Scientist: A phenylalanine on a target loop sits ringed by binder side chains. The target is GDP-mannose pyrophosphatase from Verrucomicrobiota: MECPVFDLVSRRLRHPVRGTEGDFYILKTRDWVNVIPVTSEFEVVMVRQYRFGIEESSWEIPGGIMDAGEDPVVAAERELREETGYVARASRLIGGVAANPAILNNRCHFVWAEGVTLESAVEWDEHEEIEVRLFPIDEVYAMAHRGEIKHSLVVAALFQFYPQWEKIKGRRRS

The starting design is a 78-residue, three-helix minibinder: HHHHDGGEDTMEILLELYEEMQELIKKIEKKFGADDPKAIQLIAALQFAFAMMEGSKGKLAKSFAELMEQVLKIVENS

The predicted pose of the binder on its target:
Amino acid sequence: MECPVFDLVSRRLRHPVRGTEGDFYILKTRDWVNVIPVTSEFEVVMVRQYRFGIEESSWEIPGGIMDAGEDPVVAAERELREETGYVARASRLIGGVAANPAILNNRCHFVWAEGVTLESAVEWDEHEEIEVRLFPIDEVYAMAHRGEIKHSLVVAALFQFYPQWEKIKGRRRS
Amino acid sequence: HHHHDGGEDTMEILLELYEEMQELIKKIEKKFGADDPKAIQLIAALQFAFAMMEGSKGKLAKSFAELMEQVLKIVENS
């Protein structure tokens, strides 16, 4: 029997001071992954994503739901390839957050994919072309600071990547 | 049910499910009141699940529909 991807469960809780009781819902779901795919020229491969709640598109990093039992680095590289056609030279887990700890039980894992290149042996269909673009890393941070990156998990991933970018910039300046 | 139009378009699937979710949200609000903590939590769960389905390019459409059925049962049995 397969477990459902979305499993809404209830808990009965008692307030520790007031003693009142109430039902509380938790949405149990699989972990998520976001990948920060960086080229040898220090550009981020980004995808354009329409979001119904804000009725607009914005630039995001690739990502998706993890399969049951899947390693986050494996999931990140799979999602990167599926969404953009890019493959990584090397990847590593750099962090994560609870996506929404008020109601979700899952984590979003952040993976840095290094030296990414477009797989040259594969011809891509038309819809893949219009949804992928490269941005210099400094421009991505400027976009985030101006509020042009609308998805909070993308901003969180960029926040946790920043120490790595600072190290890279330090080496380039030396 | 008329969710299929003979073609595969992720945006069309997402739009159909979004509209169904909005109708379910209206039922939740009518049943419990928009300010009720149960209503707020059920709506939040639906909205976060939809965001995951959006980000997966619709791959979770069946799972999302199943979640909506689960929520509808909660509304009807309350």
């Amino acid at each position: 029997m397969e477990c459902p991807v979305f499993d809404l469960v209830s808990r009965r809780l008692r307030h520790p001071v007031r003693g009142t009781e109430g039902d509380f819902y938790i949405l149990k779901t699989r972990d998520w992954v976001n990948v920060i795919p960086v080229t040898s020229e220090f550009e981020v491969v980004m995808v354009r994503q329409y979001r119904f709640g804000i009725e607009e598109s914005s630039w995001e990093i690739p990502g998706g739901i993890m399969d049951a039992g899947e390693d986050p680095v494996v999931a990140a590289e799979r999602e990167l390839r599926e969404e953009t056609g890019y493959v990584a030279r090397a990847s590593r887990l750099i962090g994560g957050v609870a996506a929404n700890p008020a109601i979700l039980n899952n984590r979003c894992h952040f993976v840095w994919a290094e030296g990414v290149t477009l797989e040259s042996a594969v011809e891509w269909d038309e819809h893949e072309e219009i949804e992928v673009r490269l941005f210099p890393i400094d421009e991505v941070y400027a976009m985030a600071h101006r509020g042009e990156i609308k998805h909070s998990l993308v901003v969180a991933a960029l926040f946790q990547f920043y120490p790595q970018w600072e190290k890279i910039k330090g080496r380039r300046r030396s | 049910h008329h969710h299929h139009d003979g073609g595969e378009d992720t945006m069309e699937i997402l739009l159909e499910l979004y509209e169904e979710m909005q109708e379910l949200i209206k039922k939740i609000e009518k049943k419990f009141g928009a300010d009720d903590p149960k209503a707020i939590q059920l709506i939040a769960a639906l909205q976060f699940a939809f965001a995951m389905m959006e980000g997966s390019k619709g791959k979770l459409a069946k799972s999302f529909a199943e979640l909506m059925e689960q929520v509808l049962k909660i509304v009807e049995n309350s």

Colleague: That residue is the target's Phe52. The structures and binding effects here are all model predictions, so experiments might show something different.

Scientist: With the starting design as the reference, judge Tyr18Phe+Leu67Ser: does binding drop?

Colleague: Yes, predicted binding drops sharply, and the mutant cannot be placed reliably. In the reference, binder Tyr18 on helix 1 leans on target Phe52, while Leu67 on helix 3 covers target Phe6 and Leu27. Small, polar serine probably covers that greasy patch poorly, though the lost tyrosine hydroxyl could also matter.

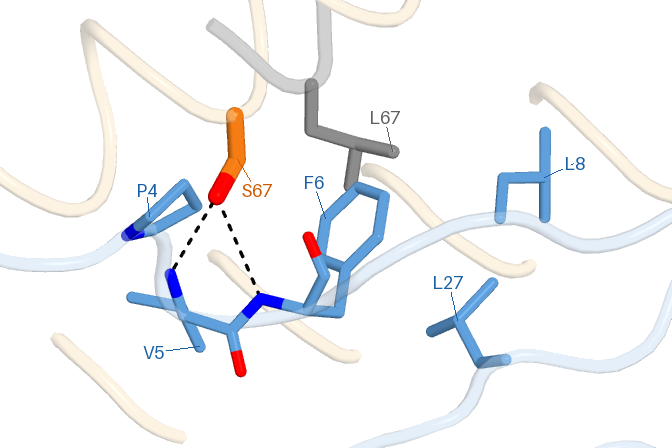
Leu67Ser near target Phe6, Leu8 and Leu27, with the old side chain gray, the new one orange and target residues blue. Each close-up shows one of several predicted models, with close polar atoms joined by dashes; the text counts only contacts that most of the models share.

Scientist: Give me a call on Gln41Leu+Ala45Met+Gln70Lys: keep, cut, or indifferent?

Colleague: Cut; computed binding is far worse, with no dependable arrangement. The binder's Gln41 and Gln70 originally hydrogen-bond to the target backbone at Tyr25 and Leu8, respectively, and Ala45 touches target Leu27. Leucine's side chain cannot make such a bond, but any of these mutations could be responsible.

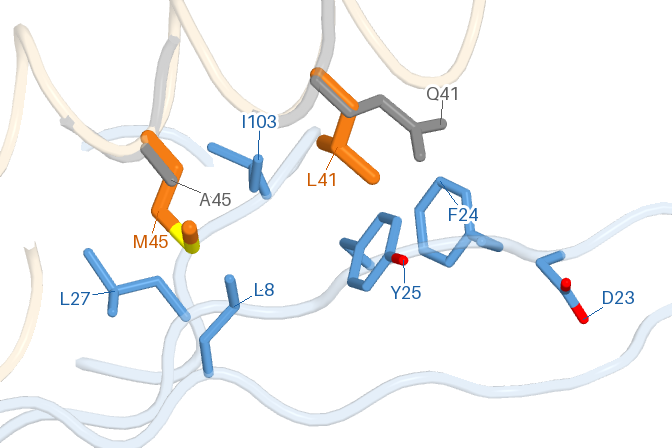
Gln41Leu+Ala45Met laid onto the earlier design's pose, beside target Phe24, Tyr25, Leu27 and Ile103.

Scientist: Verdict on Gly55Gln+Leu60Met+Ser63Leu?

Colleague: Strongly detrimental in the prediction, which finds no convincing fit. Binder Gly55 only grazes target Trp32 and Arg51, while Leu60 and Ser63 on helix 3 rest against target Phe6. Longer side chains may crowd these spots.

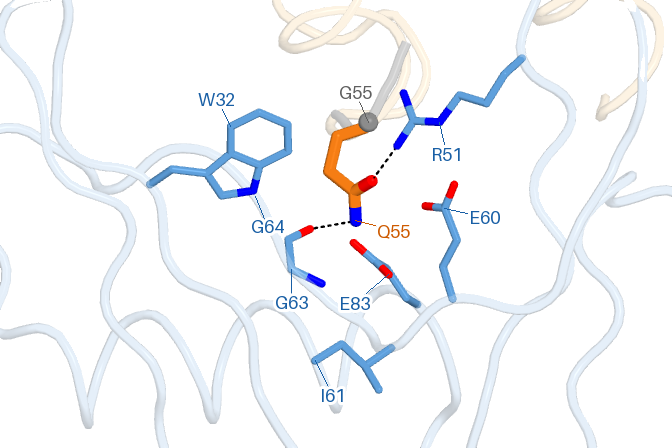
Gly55Gln among target Trp32, Arg51, Gly63 and Glu83.

Scientist: For Phe48Leu+Ala49Arg, which way does binding move?

Colleague: Steeply downward in the model, leaving the binder's position uncertain. On helix 2 of the reference, Phe48 meets target Asn100 and Leu104, and Ala49 meets target Phe6. I suspect a long, charged arginine suits that hydrophobic spot badly, but its effect isn't isolated.

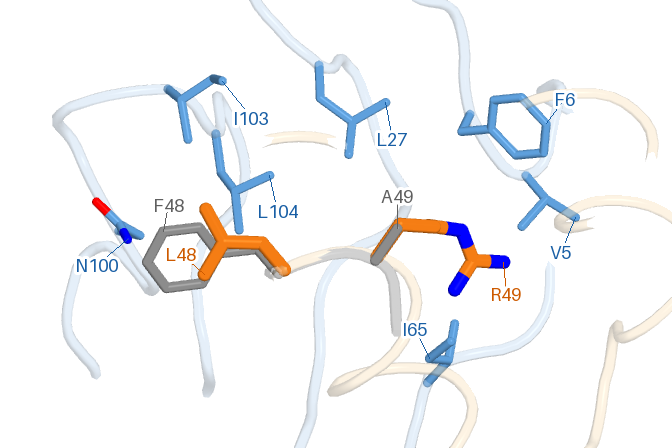
Phe48Leu+Ala49Arg with target Phe6, Asn100 and Leu104.

Scientist: Does Ala49Leu+Ala51Tyr make this a better binder?

Colleague: No, it is predicted to be much worse, with no trustworthy docking. Both binder alanines lie close to the target, Ala49 against its Phe6 and Ala51 making a backbone hydrogen bond to its Arg51. The added bulk may keep helix 2 from seating.

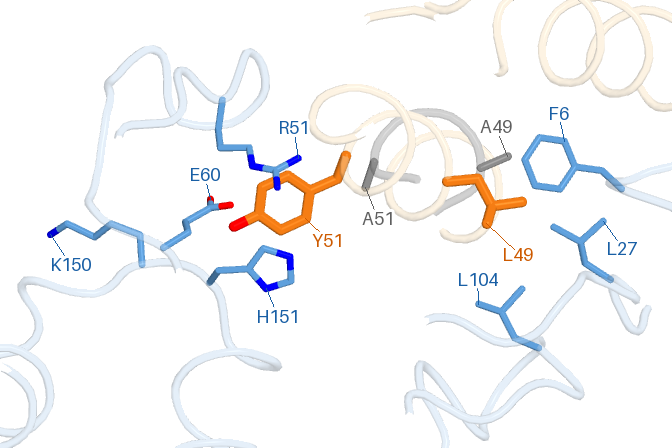
Ala49Leu+Ala51Tyr near target Phe6, Arg51 and His151.

Scientist: Judge Ala45Leu+Gln70Ser: does binding drop?

Colleague: No, predicted binding holds steady, so the reference stays. Binder Leu45 keeps target Leu27 and also reaches Leu8, while the shorter Ser70 gives up glutamine's packing and hydrogen bond with that same Leu8. The gain and loss may cancel.

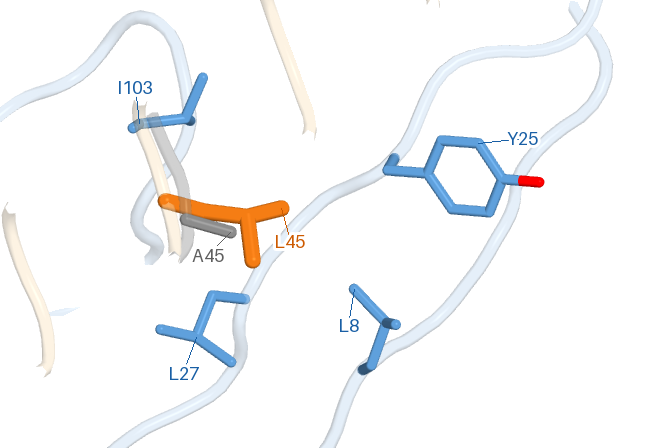
Ala45Leu beside target Leu8, Tyr25, Leu27 and Ile103.

Scientist: Keep, cut, or indifferent on Met11Phe+Leu14Phe+Lys38Arg?

Colleague: Keep; modelled binding improves, and this becomes the reference. The partners are unchanged: binder Phe11 lies against target Tyr50 and Phe52, Phe14 against target Phe52, and Arg38 against target Tyr25. The new rings plausibly fit the aromatic loop better, though arginine may contribute. Elsewhere, binder Leu42 reaches target Leu8, and binder Glu54 and Gln70 gain hydrogen bonds, although Glu54 stops packing against target Phe52.

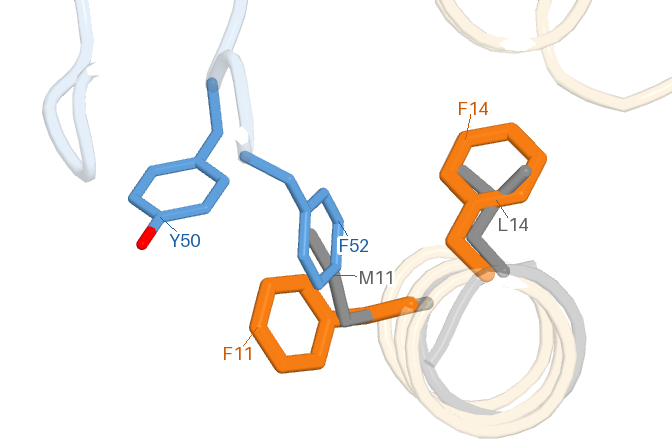
Met11Phe+Leu14Phe with target Tyr50 and Phe52.

Scientist: What's the verdict on Phe11Leu+Glu54Gln?

Colleague: Highly detrimental, as computed. Binder Leu11 no longer holds target Tyr50 or Phe52. Neutral Gln54 hydrogen-bonds to the target's Tyr50 backbone but forfeits the salt bridge to its Arg51, and binder Lys59 loses its bridge to target Glu79. Lost packing and lost charge pairing could both count.

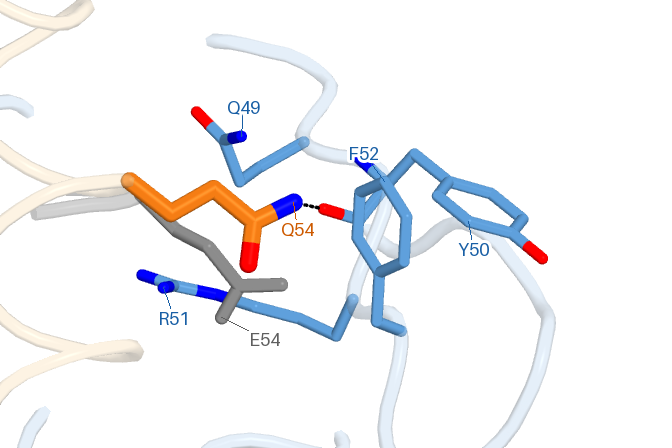
Glu54Gln beside target Gln49, Tyr50, Arg51 and Phe52.

Scientist: Indicate the direction of any change for Leu15Lys+Ala51Asp.

Colleague: Upward: predicted binding improves, making this the reference. Binder Asp51 retains the backbone hydrogen bond to target Arg51, adds a salt bridge to it, and hydrogen-bonds to target His151. A short acid seems well matched to those neighbours. Binder Lys15 still touches target Phe52, as leucine does, and may share the credit.

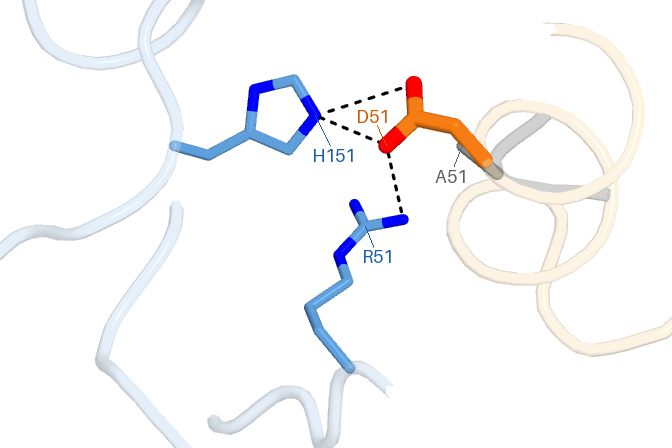
Ala51Asp with target Arg51 and His151.

Scientist: Is Tyr18Trp+Leu42Gly+Ala49Leu a better binder?

Colleague: No, a far worse one by prediction. Binder Trp18 extends to target Gly53, and Leu49 to target Leu27 and Leu104. But Gly42 has no side chain to lay on target Tyr25, and binder Arg38 and Gln41 stop packing there too, while Met52 leaves target Phe6. Glycine may also destabilize helix 2, or Leu49 may displace it.

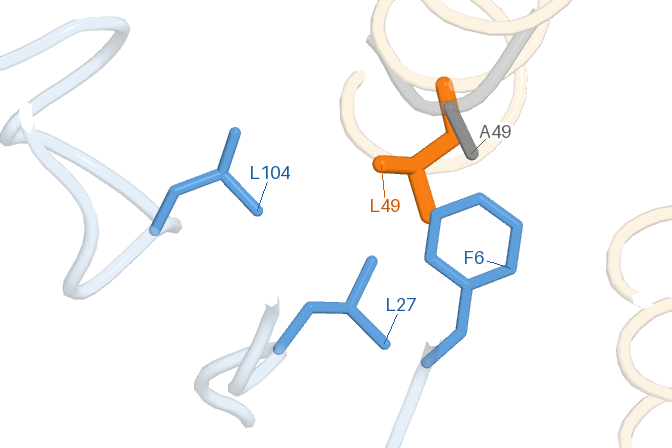
Ala49Leu among target Phe6, Leu27 and Leu104.

Scientist: Judge Phe50Val+Asp51Trp+Lys57Asn: does binding fall?

Colleague: Yes, computed binding falls a long way, and no reliable complex emerges. The mutant shrinks binder Phe50, which touches target Phe52, and removes the acid paired with target Arg51. It also shortens the binder's loop residue Lys57, which reaches target Gln49, Glu83 and Ile130. These effects can't be separated.

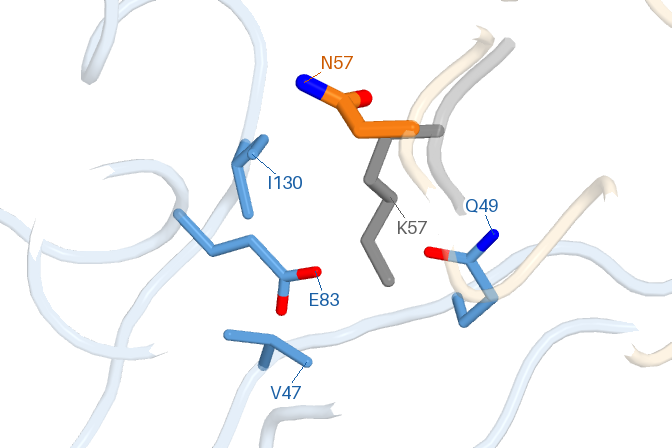
Lys57Asn near target Val47, Gln49, Glu83 and Ile130.

Scientist: Your call on Gly6Tyr+Tyr18Trp+Phe50Trp?

Colleague: Indifferent; predicted binding is flat, and the reference stands. Tyr6, on a binder loop, gains hydrogen bonds to target Gln49 and the Tyr50 backbone, and both tryptophans keep contact with target Phe52. Possibly offsetting that, binder Asp5 approaches the like-charged target Glu131, and Leu60 loses target Phe6.

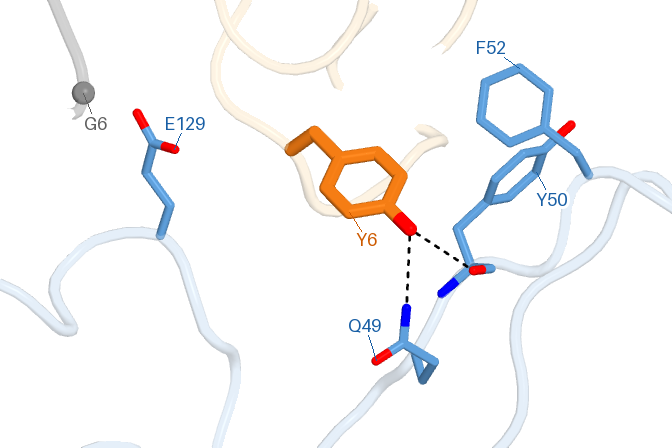
Gly6Tyr near target Gln49, Tyr50 and Phe52, with the old binder laid onto the new pose.

Scientist: Verdict on His3Asn+Glu54Lys?

Colleague: Severely detrimental in the model. Binder His3 hardly meets the target and Asn3 has no lasting contact, so the charge reversal is the likelier cause. Binder Lys54 pairs with target Glu128, but the bridge from this position to target Arg51 disappears, as it does with glutamine.

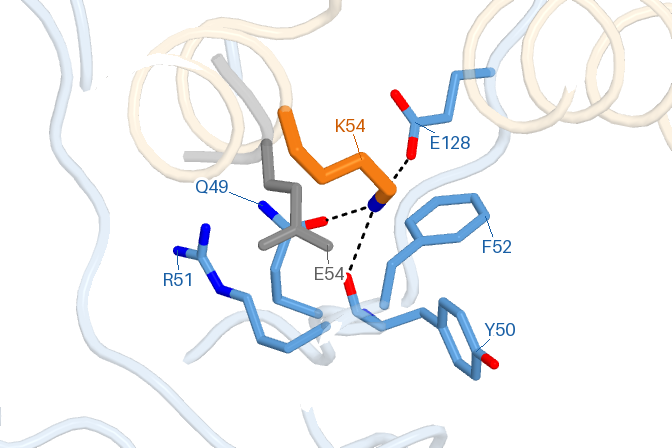
Glu54Lys with target Gln49, Arg51, Phe52 and Glu128.

Scientist: Which direction does Ala45Ile+Phe48Ala take binding?

Colleague: Upward: modelled binding improves, and this mutant is now the reference. Where alanine touches only target Leu27, branched Ile45 also reaches the target's Leu8, Tyr25, Ile26 and Ile103. Binder Ala48 keeps target Leu104 but loses Asn100, and binder Ala44 settles against target Ile103. Filling that hydrophobic patch probably helps, and removing the ring may let the helix sit closer.

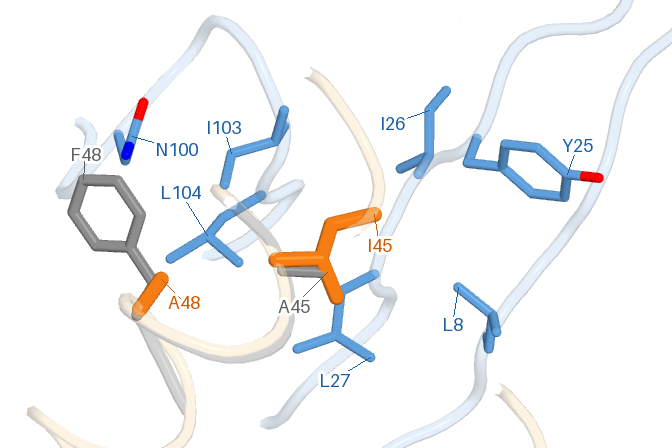
Ala45Ile+Phe48Ala with target Leu8, Tyr25, Leu27, Ile103 and Leu104.

Scientist: Does Phe14Tyr+Gln41Glu make a better binder?

Colleague: No, it's predicted to be about the same and isn't carried forward. Binder Tyr14 still lies on target Phe52, and Glu41 preserves the contact with target Phe24 and the hydrogen bond to the Tyr25 backbone. Similar shapes apparently do similar jobs here.

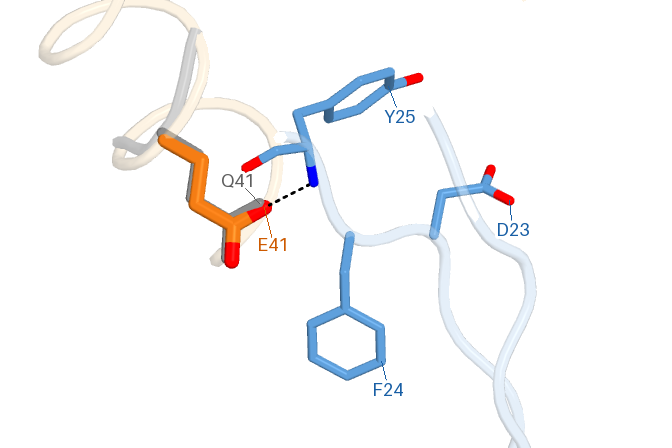
Gln41Glu beside target Asp23, Phe24 and Tyr25.

Scientist: Judge Met52Leu+Gly55Met: does binding drop?

Colleague: Yes, expected binding drops. Binder Leu52 keeps target Phe6 and Trp32 but loses Thr29 and Ile65, perhaps lacking methionine's reach. Binder Met55 meets target Trp32 and His151, yet may crowd the site, and Leu42 loses target Leu8.

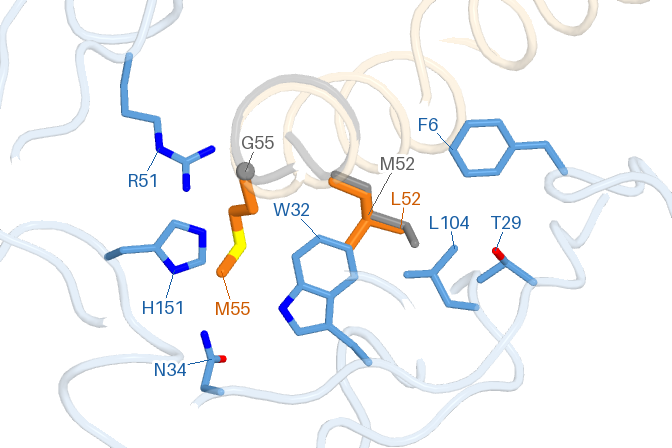
Met52Leu+Gly55Met among target Phe6, Thr29, Trp32 and His151.

Scientist: Keep, cut, or indifferent on Glu8Ala+Lys62Glu?

Colleague: Indifferent; computed binding is level, so the reference remains. These binder positions, on helices 1 and 3, make no persistent target contact before or after, which likely explains it.

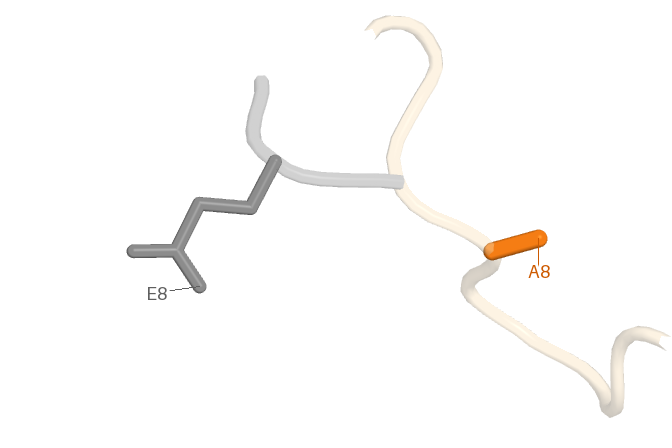
Glu8Ala with the old binder laid onto the new pose and no target residue close enough to draw.

Scientist: Which design is best overall?

Colleague: The one carrying Met11Phe+Leu14Phe+Leu15Lys+Lys38Arg+Ala45Ile+Phe48Ala+Ala51Asp. It is predicted to bind far better than the start, with a confidently modelled interface. Its sequence is: HHHHDGGEDTFEIFKELYEEMQELIKKIEKKFGADDPRAIQLIAILQAAFDMMEGSKGKLAKSFAELMEQVLKIVENS

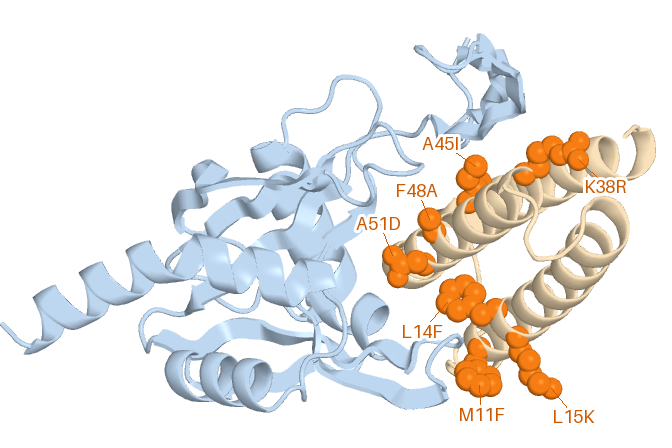
The whole final complex, with the target pale blue, the binder pale orange and side chains that differ from the start as orange spheres.

Scientist: So what does this target want from a binder?

Colleague: The predictions favor aromatic side chains at binder positions 11, 14, 18 and 50 around target Phe52, and acids at 51 and 54 beside target Arg51. For the hydrophobic surface formed by target Phe6, Leu8, Tyr25 and Leu27, they favor binder Leu42, Ile45, Met52 and Leu67, with alanine sufficient at 48 alongside Ile45. Glutamine or glutamate at binder position 41 can hydrogen-bond to the target backbone, and binder Lys57 and Lys59 pair with the target's helical glutamates.

They disfavor bulk at binder positions 49, 51 and 55, losing the acid at 54, and stripping the leucines at 42 or 67. Because the mutations come in groups, each of these preferences is an inference.